The binding site on ferrous iron transport protein A from a Cloacimonadota bacterium poses a mixed chemical problem. An exposed strand edge offers backbone hydrogen bonds, while the neighbouring helices present hydrophobic side chains alongside basic ones. A binder has to accommodate all of these on one surface.

Target sequence: MRNKPLNKGHQHNDNQHHHGQKTIHDLRNGESSEIKDILGGRQFINKAESLGIRKGVKITKVSSQMMHGPVTIKVGQTQIALGHRMANKIIVK

Starting design, an 87-residue minibinder: MKLYEIPEDQIYKIGELFMLVIPKKDKNGNIVRYAFIAKKDEKNKLIRVYEYKWDEKKKRFVFIKEKIVKSEDEMFDYIIKEIKKLQ

Folding the sequences together gives this model.
Amino acid sequence: MRNKPLNKGHQHNDNQHHHGQKTIHDLRNGESSEIKDILGGRQFINKAESLGIRKGVKITKVSSQMMHGPVTIKVGQTQIALGHRMANKIIVK
Amino acid sequence: MKLYEIPEDQIYKIGELFMLVIPKKDKNGNIVRYAFIAKKDEKNKLIRVYEYKWDEKKKRFVFIKEKIVKSEDEMFDYIIKEIKKLQ
């Protein structure tokens, strides 16, 4: 099931977040999962939670715009596109 | 160029930094969608946040206003504040 794409030249500078932590980047289009954790400082986490992004919430990946473009997810009836760096902070099961 | 009206199928393709499309109930119980699109201006180190409202008669997201902020924190604060006003 999991494809192991070694996209040469597509690795982020953020090697640490790939060590066993699945982000919304890793979902296929149409795939649903549950938010496991939200990385970042207190202020970012509070703001994400105000938008419905919180641990335990079911999300669905709608699309990825480009290789390093925004990742669009649906949370309840809200659709949210997060830029590459922000998307790396949203950990899923 | 500032986009004054955006077709529904295009709103999800325009966000660069952050985009949010959120449904809200109006006073009559009708669902009205609002969209926020944030774009980063790397040259000026600014973030431009565009706010839209779904217009059912036009079948378009129609521009409401623009806010210029200097950080992602200010961007989120502005958007969250605006969302609270829509209740």

In the starting design, binder strand 1 pairs with the target through backbone hydrogen bonds from L17, M19 and V21 to target G83, A81 and Q79, respectively. Binder helix 2 lies against the target helices that carry K47, L51 and M86. All structures and binding effects described here are predicted by computation, and none is measured in the laboratory. Each trial introduces mutations into the template, meaning the best binder so far.

Trial 1 tests I80V, and the predicted interface is much worse than that of the template. Binder I80, on helix 2, rests against target K47, S50 and L51, whereas valine reaches only S50. Binder P23 gains a contact with target T78, but L20 loses its own, and L17 and E72 both lose target M86. Removing one carbon appears to loosen the fit well beyond the mutated position.

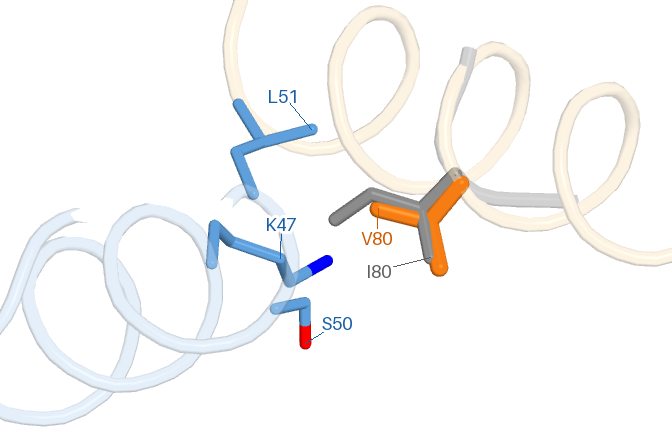
I80V beside target K47, S50 and L51, with the old side chain in gray, the new one in orange and target residues in blue. Each close-up shows one of several predicted models, with close polar atoms joined by dashes; some don't hold up in repeat predictions, and the text doesn't count them.

In trial 2, F18Y+E72D+D77S is predicted to reduce affinity sharply. In the template, F18 on strand 1 sits against target L51, I80 and L82, while on helix 2, E72 touches target M86 and D77 forms a salt bridge with target K47. The variant cannot be placed reliably on the target, and this trial alone does not show which mutation is responsible.

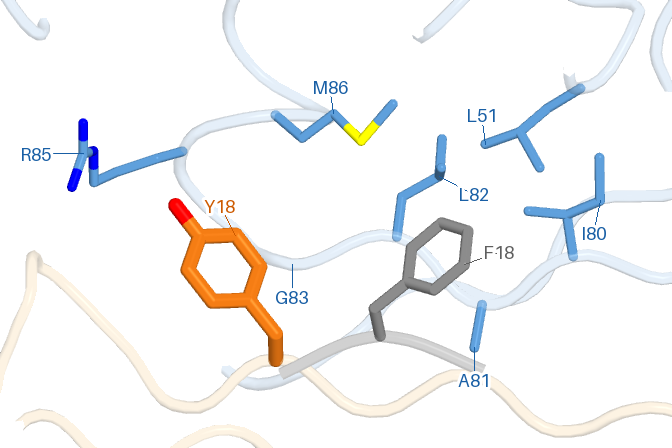
F18Y with target L51, I80, L82 and M86.

Trial 3 isolates F18Y, which, according to the prediction, makes the binder far worse at holding the target. Again no dependable binding arrangement emerges. Tyrosine adds only a hydroxyl, but the three target residues around F18 are aliphatic and their side chains offer it no hydrogen-bond partner. Burying that polar group is a plausible cause, and this mutation would suffice to account for trial 2.

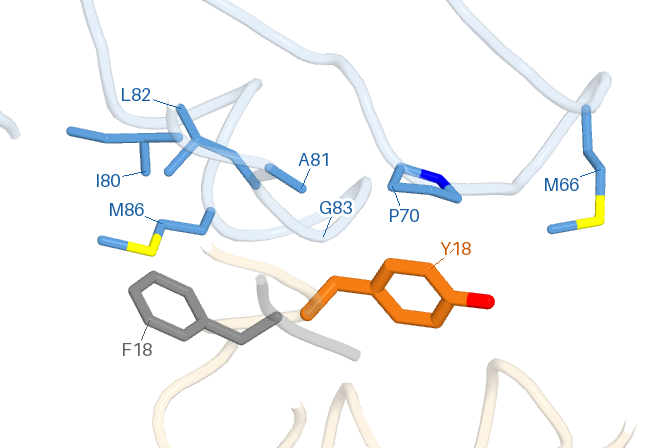
F18Y with target P70, I80, L82 and M86.

For L20M in trial 4, the modelled interface is better than the template's. Leucine at this strand 1 position contacts target T78 and I80. Methionine keeps both and also reaches target L51, probably extending the hydrophobic contact from the target's strand to its helix. L20M is carried forward.

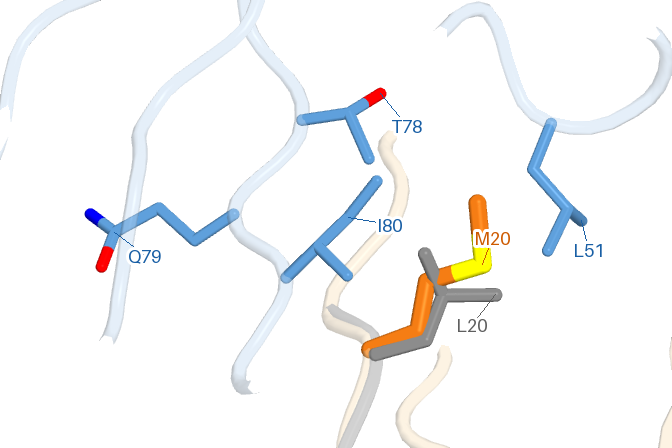
L20M with target L51, T78, Q79 and I80.

The E16L+L17D pair in trial 5 lowers predicted affinity. In the loop before strand 1, E16 grazes target P70 and G83, and leucine grazes only P70. D17 preserves the backbone hydrogen bond to target G83 but loses leucine's contact with target M86. A salt bridge that the template makes between binder E72 and target R85 also disappears. A carboxylate may be poorly suited to the neighbourhood of M86, although the two mutations are not separated here.

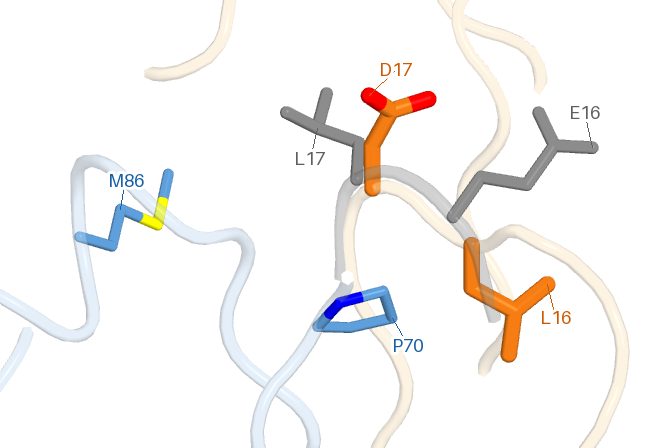
E16L+L17D with target P70 and M86.

In trial 6, E16L+V21I is predicted to make the binder better at holding the target. L16 now settles against target P70, a suitable nonpolar partner. I21 retains the backbone hydrogen bond to target Q79, while binder I22 largely loses contact with target T78. Neither mutation can be credited alone, but the result points to L17D as the likelier liability in trial 5. Both mutations enter the template.

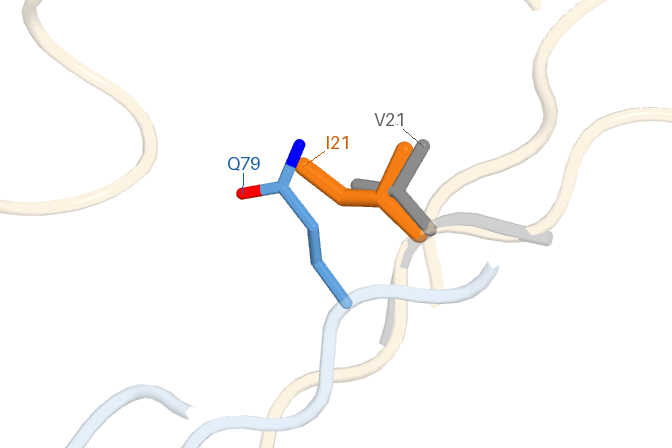
V21I beside target Q79.

Trial 7 introduces F76D, with a predicted interface far poorer than the template's. F76 projects from helix 2 into a cluster formed by target F44, K47, L51 and M86. Aspartate keeps only K47 of these and adds a salt bridge to target R85. Binder L17 loses both its hydrogen bond to target G83 and its contact with M86, and F18 loses target L82. The new ion pair apparently cannot replace a ring that fills the cluster and may also steady the strand pairing.

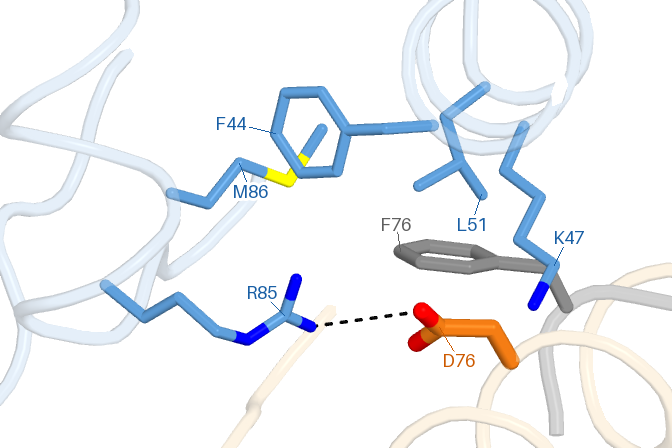
F76D with target F44, K47, L51, R85 and M86.

L17V, in trial 8, is roughly neutral with respect to predicted affinity. Valine no longer reaches target M86 but maintains the backbone hydrogen bond to target G83. That side-chain contact therefore seems dispensable, which suggests that any penalty from L17D has more to do with the aspartate itself. The template keeps L17.

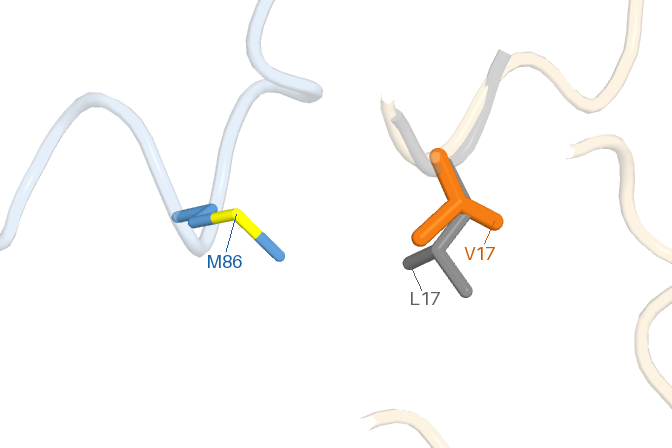
L17V beside target M86.

According to the prediction, I22T+R33W in trial 9 leaves the binder worse at holding the target. I22 on strand 1 only brushes target T78, whereas threonine lies against it and forms a hydrogen bond. On strand 2, R33 has no persistent target contact, and tryptophan meets target Q77. The one loss is between binder L17 and target M86, which is tolerated in trial 8, so the contacts do not explain the decline.

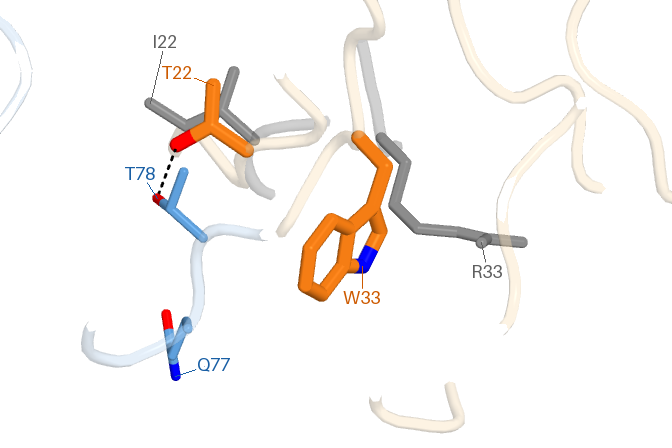
I22T+R33W with target Q77 and T78.

In trial 10, Y12F+F18Y+F76Y gives a much poorer modelled interface than the template. No reliable placement is found. Y12F removes the hydroxyl from a helix 1 residue that hydrogen-bonds to target Q79, and the other two mutations add hydroxyls to rings in largely nonpolar surroundings. F18Y is damaging by itself, so the effects of Y12F and F76Y remain unknown.

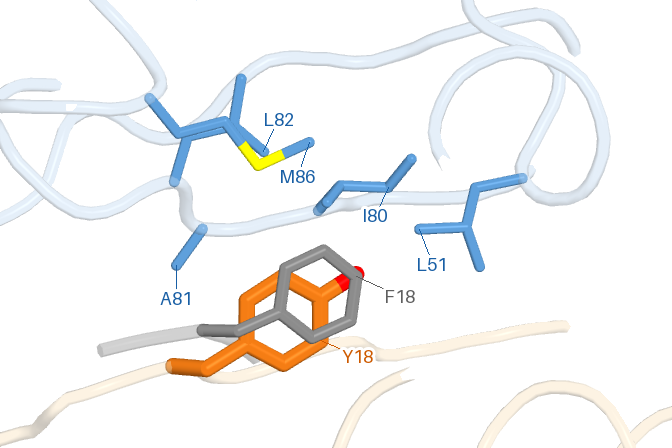
F18Y with target L51, I80, A81, L82 and M86.

The F18Q+M20L combination in trial 11 greatly reduces predicted affinity, and its position on the target is unresolved. M20L restores the starting leucine, which is compatible with a defined complex. Suspicion therefore falls mainly on F18Q, which replaces the ring facing target L51, I80 and L82 with a polar amide.

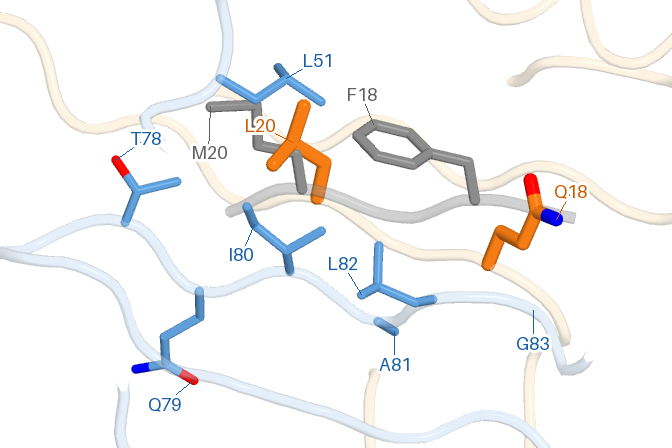
F18Q+M20L with target L51, T78, I80 and L82.

Trial 12 tests D73S, which is predicted to leave the binder about as good at holding the target as before. D73 on helix 2 touches target Q43 and forms a salt bridge with target K47. Serine gives up the bridge and hydrogen-bonds to Q43. The loss may be cheap because binder D77 also pairs with K47. The template retains D73.

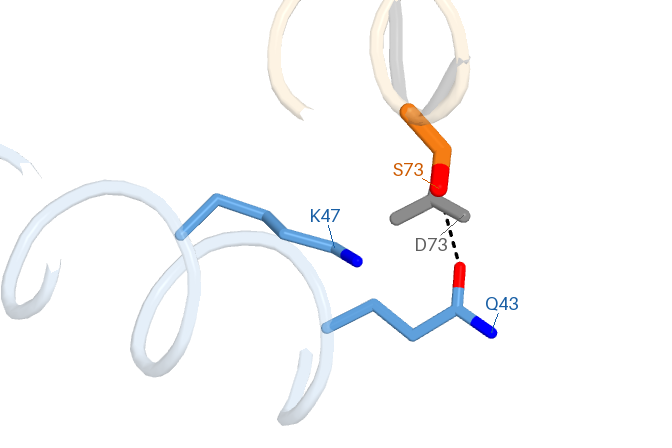
D73S with target Q43 and K47.

For F18Y+F76W+I80L in trial 13, the computed interface is far worse than the template's, and the variant has no trustworthy binding position. All three of the original binder residues contact target L51, so the mutations reshape one shared hydrophobic patch. With F18Y present, the result says little about a larger ring at position 76 or different branching at position 80.

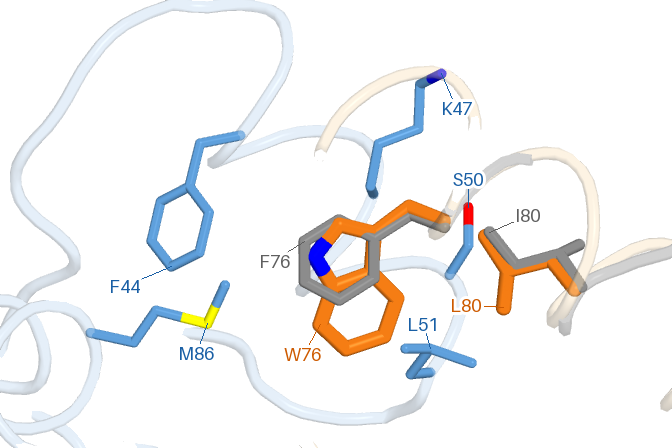
F76W+I80L, laid onto the template's pose, with target F44, K47, S50, L51 and M86.

In trial 14, M1S+M20I+K81E enhances predicted affinity. I20 contacts the same target residues as methionine: L51, T78 and I80. Neither the N-terminal residue nor position 81 on helix 2 engages the target consistently, before or after mutation. Isoleucine's preference for strands may help, but the contacts do not explain the gain and no mutation is isolated. All three are carried forward.

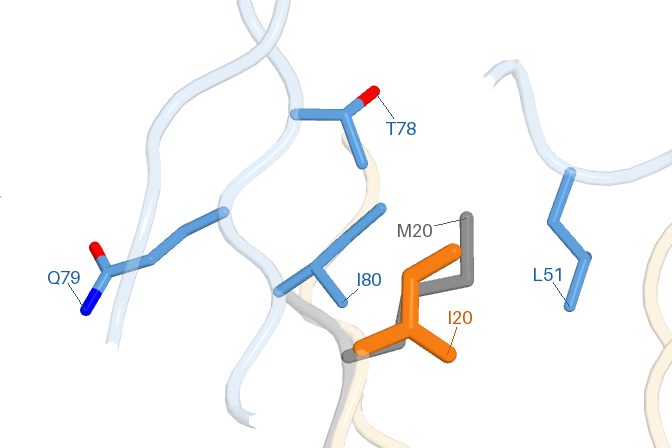
M20I with target L51, T78, Q79 and I80.

Y4P+L17V+K45G, in trial 15, is predicted to make little difference to the binder's hold on the target. Position 4, in a loop, and position 45, on strand 3, make no lasting target contact in either form. V17 preserves the backbone hydrogen bond to target G83, consistent with trial 8. The template is unchanged.

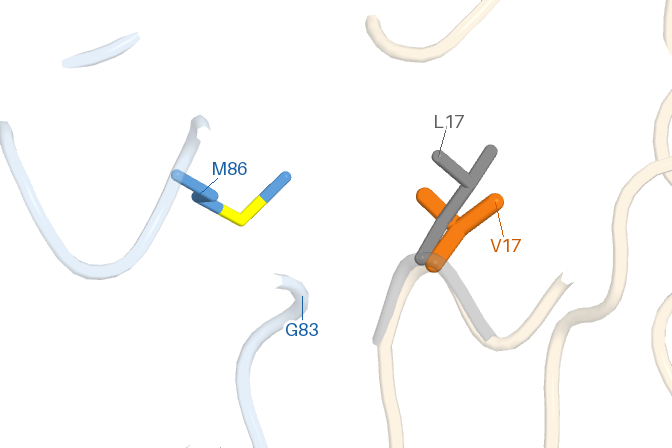
L17V with target G83 and M86.

Trial 16 combines E72D+D77I+I79L on helix 2, and the predicted interface is much worse than the template's. The shorter D72 loses the salt bridge to target R85, and the uncharged I77 loses the one to target K47. L79 lacks the faint contact that I79 makes with target L51. Binder F18 gains a contact with target M86. Losing both ion pairs is a likely cause of the decline, although the individual contributions are unresolved.

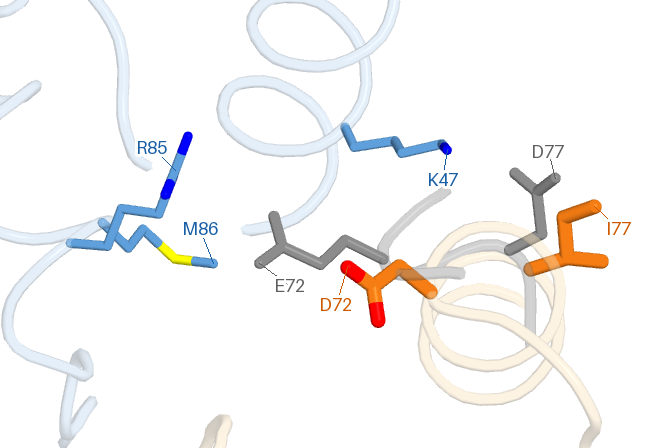
E72D+D77I with target K47, R85 and M86.

The best design overall comes from trial 14 and differs from the start by M1S+E16L+L20I+V21I+K81E. Its interface is modelled with confidence, and it is predicted to bind far better than the starting design.

Final sequence: SKLYEIPEDQIYKIGLLFMIIIPKKDKNGNIVRYAFIAKKDEKNKLIRVYEYKWDEKKKRFVFIKEKIVKSEDEMFDYIIEEIKKLQ

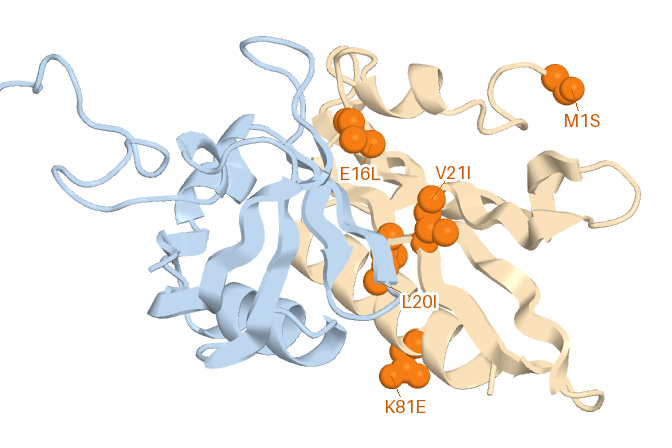
The final complex, with the target in pale blue, the binder in pale orange and side chains that differ from the start as orange spheres.

For this target, the predictions favor a binder strand whose backbone at positions 17, 19 and 21 pairs with target G83, A81 and Q79, backed by a hydrophobic cluster around target L51. In that cluster they favor phenylalanine at binder positions 18 and 76, isoleucine at 80, and a nonpolar residue at 20 that reaches L51, as methionine and isoleucine do. At the margins, the preferred designs place binder L16 against target P70 and keep E72 and D77 opposite target R85 and K47, although these residues are tested only in combinations. Position 17 tolerates valine and position 73 serine.

The predictions argue against polar groups at binder position 18, aspartate at 76 and probably at 17, a shorter side chain at 80, and giving up the salt bridges of both E72 and D77. Extra hydrogen bonds or peripheral contacts do not by themselves improve predicted binding, and a new ion pair is a poor exchange for the nonpolar core.